# Designing a minibinder for an Asp23/Gls24 family protein

The binder covered an exposed strand of the target, the face of a neighbouring helix and the loop leading into that helix. The target was an Asp23/Gls24 family envelope stress response protein from Bacillota, possibly a single domain of it. All structures and binding effects here were computed, and none were measured.

Target sequence: MEKALQFRSADVGTVHISDDVVGTIAGLAASEVAGVAGMSGVSLVEMLGKRNLSKGVKVTVGEKEAAVDLYVVLEYGFKIPEVALKVQENVRSAIETMTGLQVVEVNVYVQSVSVHEPKEEETRLR

Starting binder: MEDITEYGVYKLSDTMWLRINKYGQLAFAETEEAAERAFESEGPPTEEEKKIYKKILKYILNQ

Predicted structure:
């Protein structure tokens, strides 16, 4: 039985900001943070095209508020707690600014840590 | 090795709590209550996912 998600959808009868819209805002905001390599379940092509960014985000959207769980891939070499804090701050700000919803919590789940080899051909990218 | 399987809720700052669940999954929450609820709606990870989580935990603990 899918208890929590089904109970939250009971508010559908009023003006409702889509879970997908909130999730996309969250995914974009998280991916902007230095130290975030990507969102879980979102391919590089999708990241570059800014599509399906909500795949790495679970949201619960009520009439006035939202709760957000982010599943992120982080970059090696960053202090993970510092990156998580910046993700929380940037995501909260983006959602509240763009939607007016009150974000009651932002939780950051570490899905994996990406390791970049220092001698790779990244110079051609910058 | 045994500290990799240690689970719980750890306060990192006034606004950040780390949850390590019994499978080694890590979440950063804004409150103790949110950290205690982390992973509540998730099913158990696969054996391969558990290996990944163990590596991430070691990485974070060595920072």
């Amino acid at each position: 039985m899918e208890k929590a998600l089904q109970f939250r959808s009971a508010d559908v009868g009023t003006v409702h900001i889509s879970d997908d819209v909130v999730g996309t805002i969250a995914g974009l905001a998280a991916s902007e943070v230095a130290g975030v390599a990507g969102m879980s379940g979102v391919s590089l092509v999708e990241m570059l095209g800014k599509r399906n960014l909500s795949k790495g985000v679970k949201v619960t959207v009520g009439e006035k508020e939202a709760a957000v769980d982010l599943y992120v891939v982080l970059e090696y070499g960053f202090k993970i707690p510092e990156v998580a804090l910046k993700v929380q701050e940037n995501v909260r700000s983006a959602i509240e600014t763009m939607t007016g919803l009150q974000v009651v919590e932002v939780n950051v789940y570490v899905q994996s840590v990406s390791v970049h080899e220092p001698k790779e051909e990244e110079t051609r990218l910058r | 090795m045994e500290d990799i399987t240690e689970y719980g809720v750890y306060k990192l700052s006034d606004t950040m709590w780390l949850r390590i669940n019994k499978y080694g999954q890590l979440a950063f929450a804004e409150t103790e209550e949110a950290a205690e609820r982390a992973f509540e709606s998730e099913g158990p990870p696969t054996e391969e996912e558990k290996k990944i989580y163990k590596k991430i935990l070691k990485y974070i603990l060595n920072q």

In the starting model, binder strand 3 paired with the target strand at V108 and V110. Binder helix 1 lay over target Y109, while helix 2 ran past target V113 toward I80. Mutations always refer to the 63-residue binder, so any higher residue number belongs to the target.

## Helix 1 and the paired strands

The first variant combined E42Q and Y53R. Loop residue E42 had formed a salt bridge with target K58 and a hydrogen bond with target Y71, while Y53 in helix 2 had only grazed V110 and Q111. Versus the starting design, this was probably a much weaker binder. No reliable bound structure emerged, so losing the salt bridge was only one possible cause.

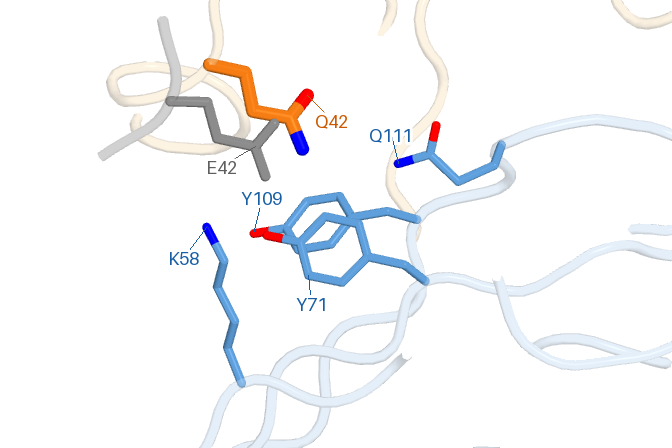
E42Q near target K58, Y71, Y109 and Q111, with the old side chain gray, the new one orange and target residues blue, as in all close-ups. These views use one predicted model apiece and draw its polar contacts as dashes; some don't hold up in repeat predictions, and the text doesn't count them.

F39L and Q63M came next. F39 in helix 1 had rested against target Y109, and the terminal Q63 had hydrogen-bonded to the backbone of F78 and I80. The variant was predicted to bind less strongly than the starting design. Its placement was uncertain, but methionine could not have reproduced the hydrogen bonding of a glutamine side chain.

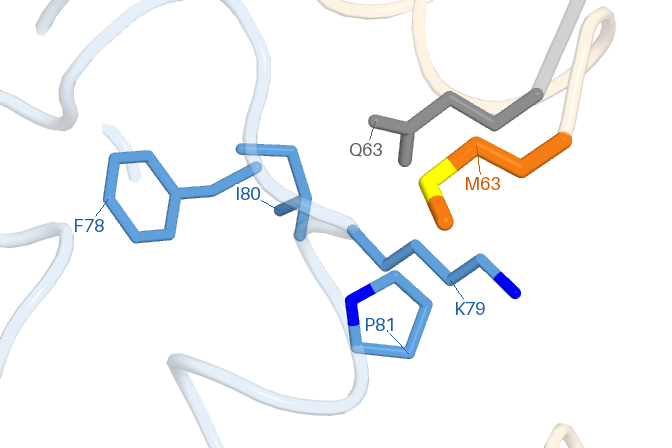
Q63M beside target F78, K79, I80 and P81, with the variant laid onto the earlier design's pose.

A27L in strand 3 and A38I in helix 1 enlarged two alanines that touched target Y109. Introduced together, they were a predicted setback for binding. Both new side chains reached N107 as well as Y109, but binder F39 lost its backbone hydrogen bond to Y109, and E42 left Y71. The combined bulk may have displaced helix 1.

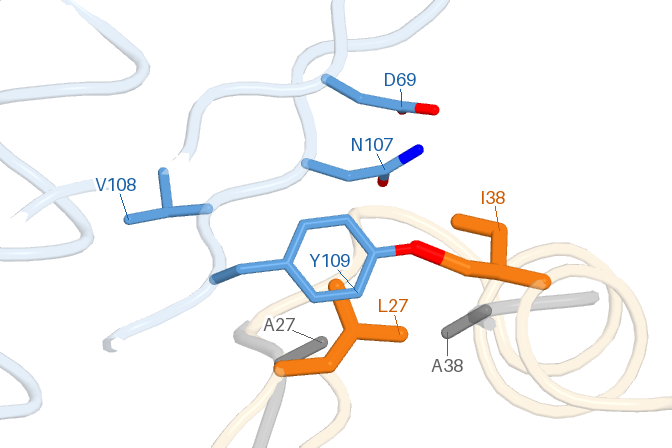
A27L and A38I beside target D69, N107, V108 and Y109.

Another variant carried F28L, R37Y and A38F. The F28 ring in strand 3 had lain against target I80, P81, A84 and V110. In helix 1, R37 had formed a salt bridge with E105, and A38 had touched Y109. With these mutations in place, predicted binding fell sharply. No dependable pose was found, though a smaller hydrophobic anchor, a missing charge pair and crowding were all plausible causes.

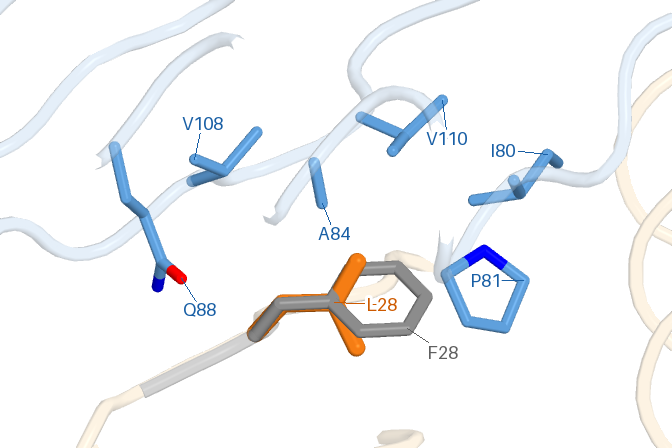
F28L among target I80, P81, A84, Q88, V108 and V110.

A27R put a long, charged side chain where alanine had met target Y109. Its partner, I56V, shortened a helix 2 residue that had nestled against V110, S112 and V113. With the starting design as the baseline, the pair greatly lowered predicted affinity. The model could not place the binder with confidence, leaving the cause unresolved.

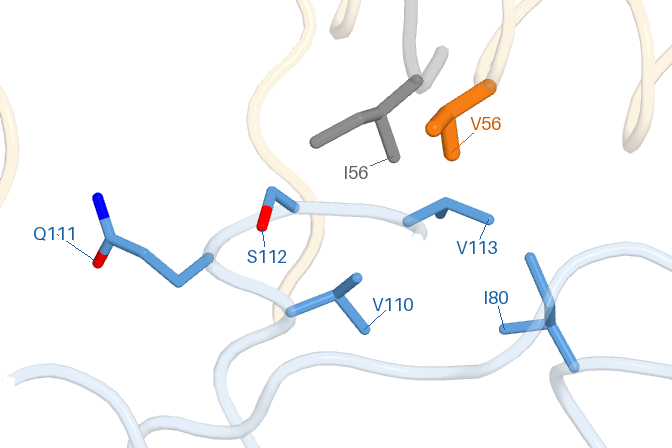
I56V near target I80, V110, Q111, S112 and V113.

A29G and Y53L altered two peripheral residues: A29 in strand 3 had brushed target Q88 and N107, and Y53 had brushed V110 and Q111. Versus the starting design, this variant was probably far weaker. It had no trustworthy pose, and such light contacts did not explain the drop. Glycine may have loosened the pairing strand.

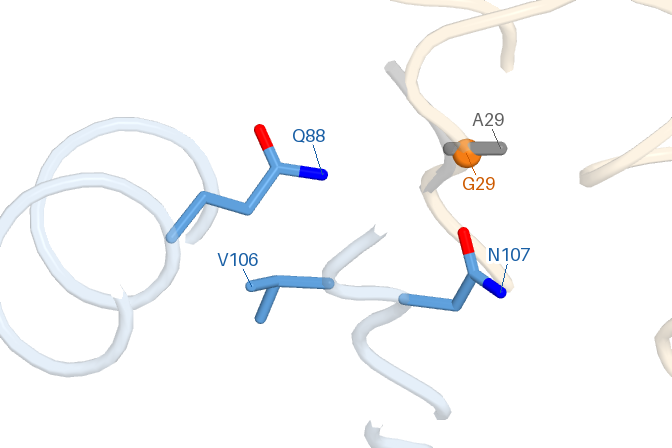
A29G near target Q88, V106 and N107.

## The target helix and its adjoining loop

D14E changed a loop residue with no steady target contact, and M16Q replaced a strand 2 methionine lying against target P81, A84 and L85. The variant was predicted to bind much more strongly than the starting design and became the best design so far. Q16 still touched L85 and added hydrogen bonds to Q88 and the P81 backbone, while E14 made no lasting contact. An amide seemed to suit this partly polar helix face, although M16Q was never tested alone.

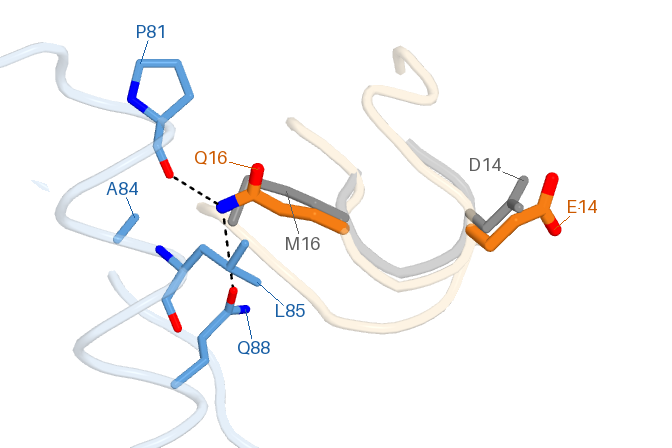
M16Q and D14E, shown with target P81, A84, L85 and Q88.

A27I and I60F followed. A27 had touched target Y109, and I60 in helix 2 had touched I80 and P81. Introduced into this binder, they improved predicted binding, and both were carried forward. Each kept its partners. Binder Q25 and Y53 engaged Q111 and L26 reached I80, although A38 and F39 no longer rested on Y109. Isoleucine's branched side chain favors strands, and phenylalanine may have covered the I80–P81 patch more fully.

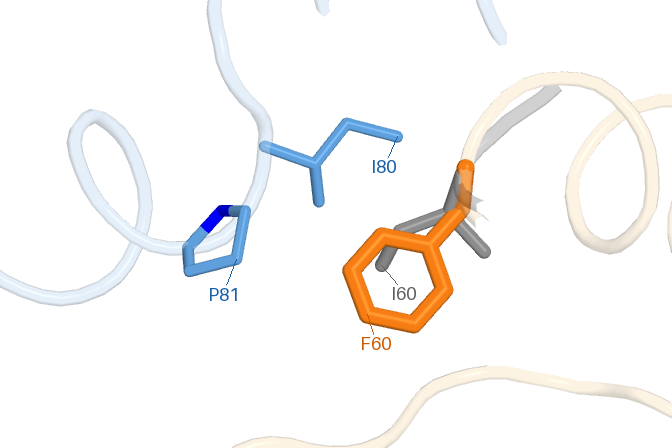
I60F beside target I80 and P81.

I27N and Y59N placed asparagines at two packing positions. I27 had contacted target Y109, while Y59 in helix 2 had leaned on Y76 and I80 and hydrogen-bonded to the G77 backbone. With both in place, predicted binding fell below that of the best design so far. N27 still met Y109, but N59 only skimmed Y76, apparently too short to span the loop as tyrosine had.

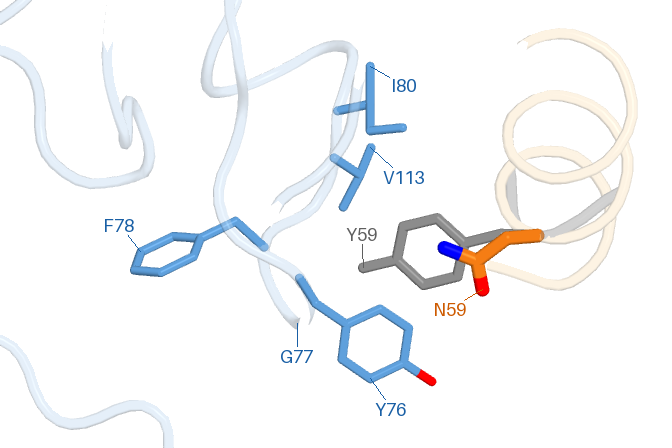
Y59N near target Y76, G77, F78, I80 and V113.

## The two ends of the target strand

Q16D and I56L were tried together. Q16 had bonded to target P81 and Q88, and I56 had sat against V110, S112 and V113. With the best design so far as the baseline, they greatly lowered predicted affinity. D16 lost both hydrogen bonds and its L85 contact, and L56 lost S112. Aspartate is shorter than glutamine and normally cannot donate a hydrogen bond to a backbone carbonyl, which may account for part of the loss.

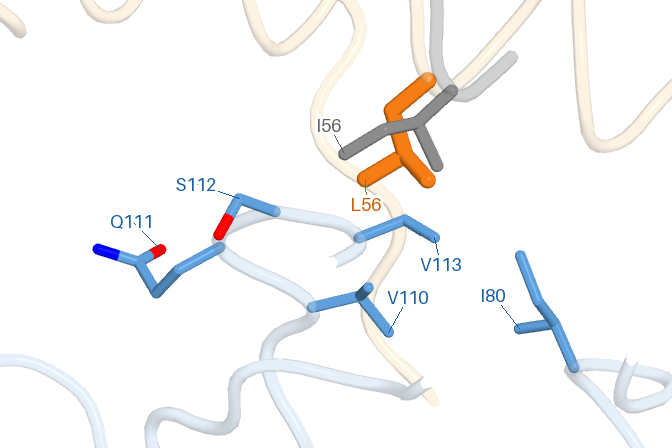
I56L near target I80, V110, Q111, S112 and V113.

E30L was paired with I56A, which trimmed the side chain facing target V110, S112 and V113. Loop residue E30 had made a salt bridge with R92 and a hydrogen bond to the V106 backbone. Versus the best design so far, this was probably about as good a binder, and it was not adopted. L30 lay against Q88, E105 and V106, while A56 made only faint contact with I80 and V113. New packing at position 30 may have offset the losses, or neither original side chain was essential.

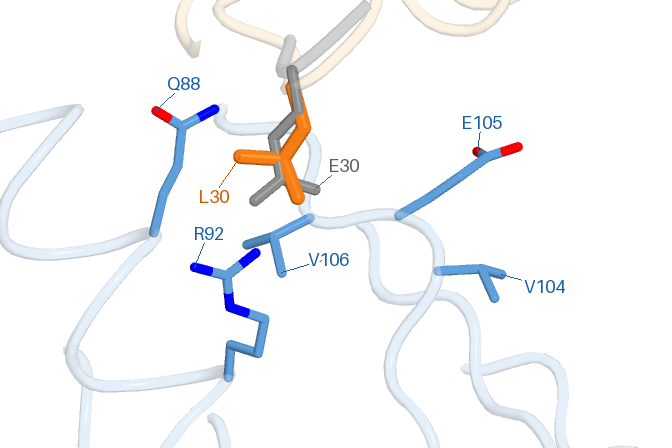
E30L among target Q88, R92, V104, E105 and V106.

L26D, F28Y and E30D changed strand 3 and the loop after it. L26 and F28 had both contacted target I80 and V110 and supplied the backbone pairing, while E30 had reached R92. The variant was predicted to bind far less strongly than the best design so far. No credible complex was obtained. Placing a carboxylate and a hydroxyl against a hydrophobic patch was a likely cost.

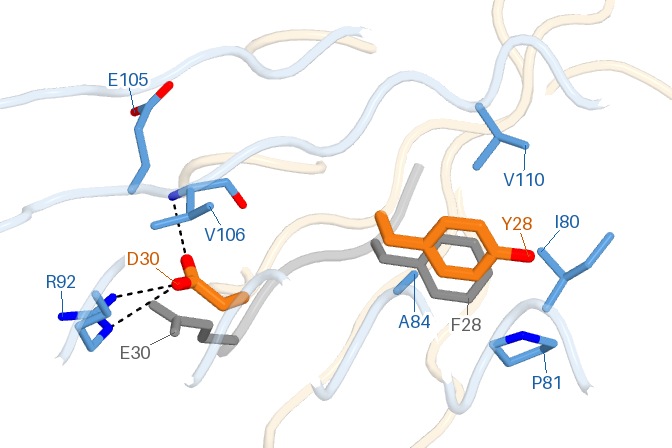
F28Y and E30D with target I80, P81, A84, R92, E105, V106 and V110.

## Around target P81 and Q111

In the M1F, Q16K and Y53S variant, M1 had lacked a steady contact, Q16 had bonded to target P81 and Q88, and Y53 had both touched and hydrogen-bonded to Q111. Introduced into the best design so far, the three were a predicted setback. F1 reached P81, but K16 lay along L85 and Q88 without hydrogen bonds, and S53 lost touch with the target. The added hydrophobic contact apparently did not make up for the missing polar ones.

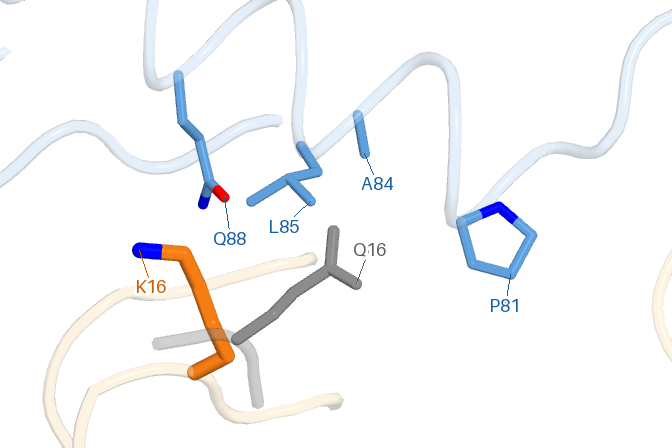
Q16K beside target P81, A84, L85 and Q88.

R19V in strand 2 came with E49Q and K50I in helix 2. R19 and K50 had made no steady target contact, and E49 had just reached Q111. With these in place, predicted binding rose, and the variant became the best design so far. Q49 hydrogen-bonded to the Q111 backbone, plausibly because its amide can act as a donor. V19 and I50 stayed off the target, though indirect contributions could not be excluded.

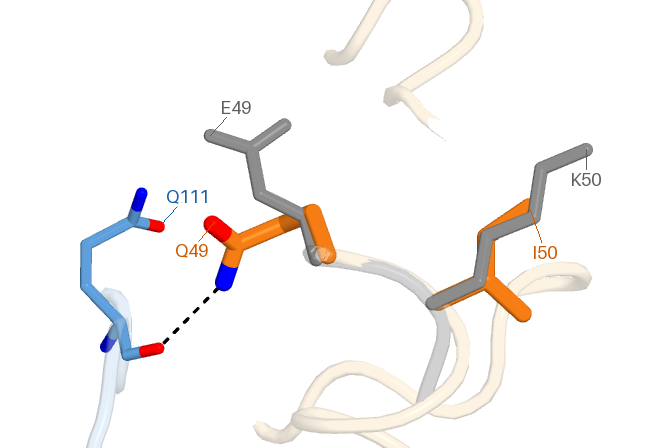
E49Q and K50I, shown with target Q111.

## Helix 2 and the edges of the interface

L26F and I56H introduced rings at two positions touching target V110. L26 had also met I80, and I56 had met S112 and V113. With the best design so far as the baseline, they sharply lowered predicted affinity. F26 kept the strand pairing but lost I80, and H56 bonded to the V113 backbone but lost V110. Binder Y59 came away from G77, I80 and V113, suggesting that the rings had shifted helix 2.

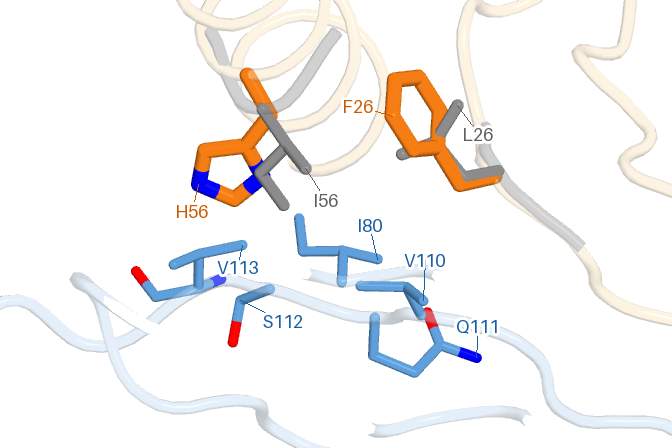
I56H and L26F near target I80, V110, Q111, S112 and V113.

Q49L, Y53R and I56V all fell in helix 2. Q49 and Y53 had hydrogen-bonded to target Q111, and I56 had covered V110, S112 and V113. Versus the best design so far, this was probably a much weaker binder. L49 and R53 made no steady contact, V56 kept only V113, and binder Q25 also let go of Q111. The loss of the hydrogen bonds around Q111 was a likely contributor.

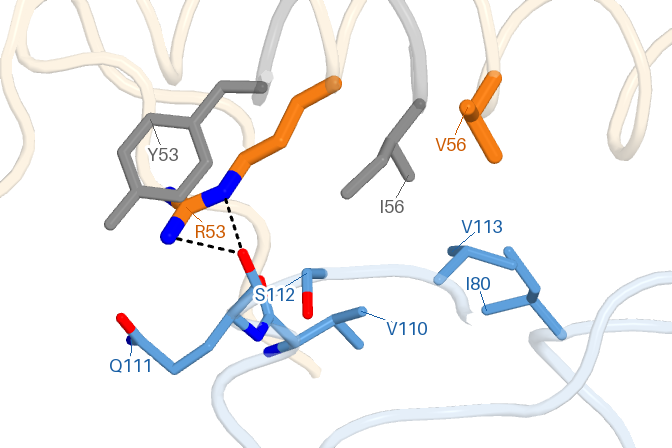
I56V and Y53R near target I80, V110, Q111, S112 and V113.

E30N, E42D and I52L were chemically modest mutations. E30 had paired with target R92, E42 had contacted Y71 and Y109, and I52 in helix 2 had touched S112. The variant was predicted to bind much less strongly than the best design so far. N30 kept the V106 backbone bond but lost the salt bridge, and the shorter D42 lost its contacts. L52 added V113, while binder Q25 and Y53 lost their bonds to Q111. Since the E30L variant had managed without the salt bridge, these other losses may have mattered more.

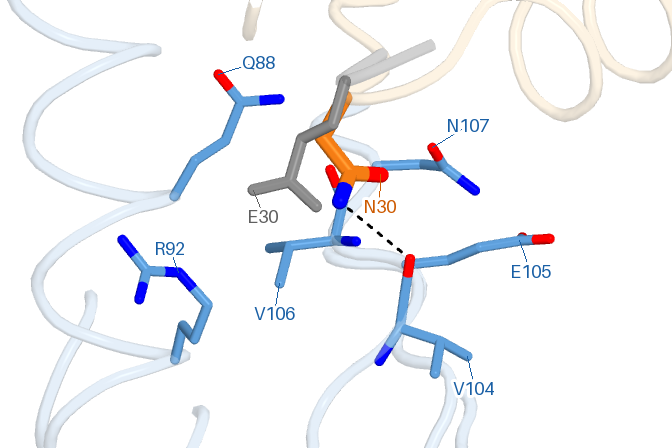
E30N among target Q88, R92, V104, E105, V106 and N107.

A38G removed a helix 1 methyl group that had grazed target Y109, and I56R put a charge at the position facing V110, S112 and V113. Introduced together, they were a large predicted setback. G38 remained marginal, R56 found no steady partner, and binder Q16 lost P81 and L85. Arginine probably fitted poorly against the valines, and glycine may have destabilized its helix.

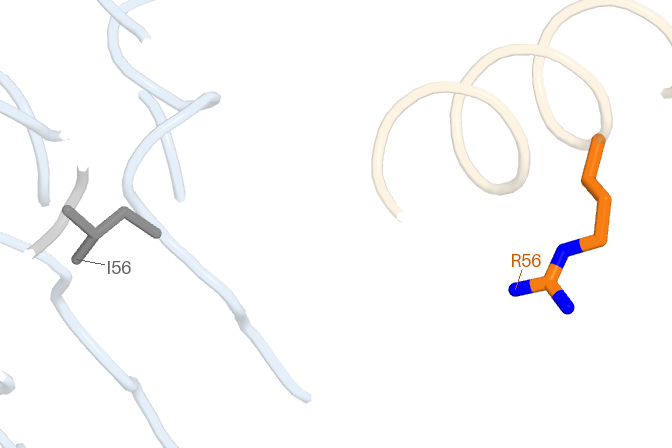
I56R with the old binder laid onto the new pose, where no target residue is close enough to be drawn.

## The complete interface

The best design overall carried D14E, M16Q, R19V, A27I, E49Q, K50I and I60F. It had a confidently modelled interface and was predicted to bind far more strongly than the starting design.

Final binder: MEDITEYGVYKLSETQWLVINKYGQLIFAETEEAAERAFESEGPPTEEQIKIYKKILKYFLNQ

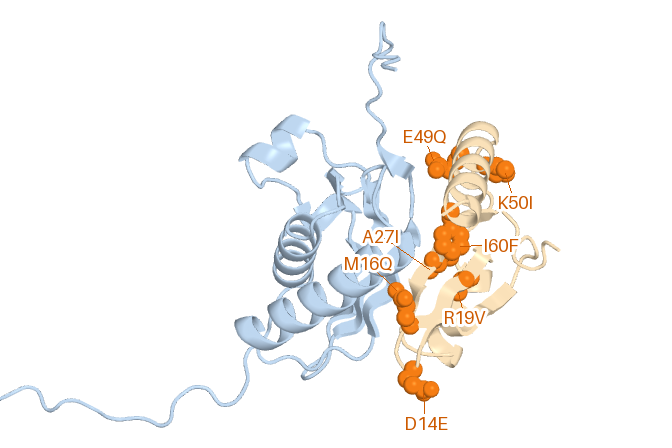
The final complex, with the target pale blue, the binder pale orange and side chains that differ from the start as orange spheres.

Because mutations were always tested in groups, preferences at single positions remained inferences. The predictions favored a binder strand paired with target V108 and V110, with hydrophobic L26 and F28 against I80 and V110, and branched I27 against Y109. Helix 2 extended that cover with aromatic Y59 along the Y76 loop and F60 over I80 and P81. Isoleucine was the preferred residue at binder position 56, although alanine was tolerated alongside E30L.

Around this core, the predictions favored polar side chains long enough to reach their partners. Binder Q16 served target P81 and Q88, binder Q25, Q49 and Y53 surrounded Q111, and Q63 met the backbone of F78 and I80. Binder R37 and E42 reached E105 and Y71, while position 30 accepted glutamate or, in that one pairing, leucine. The predictions argued against charges at binder positions 16, 26, 27 and 56, against enlarging 27 and 38 together, against glycine in strand 3 or helix 1, and against shortening the side chains that supplied hydrogen bonds.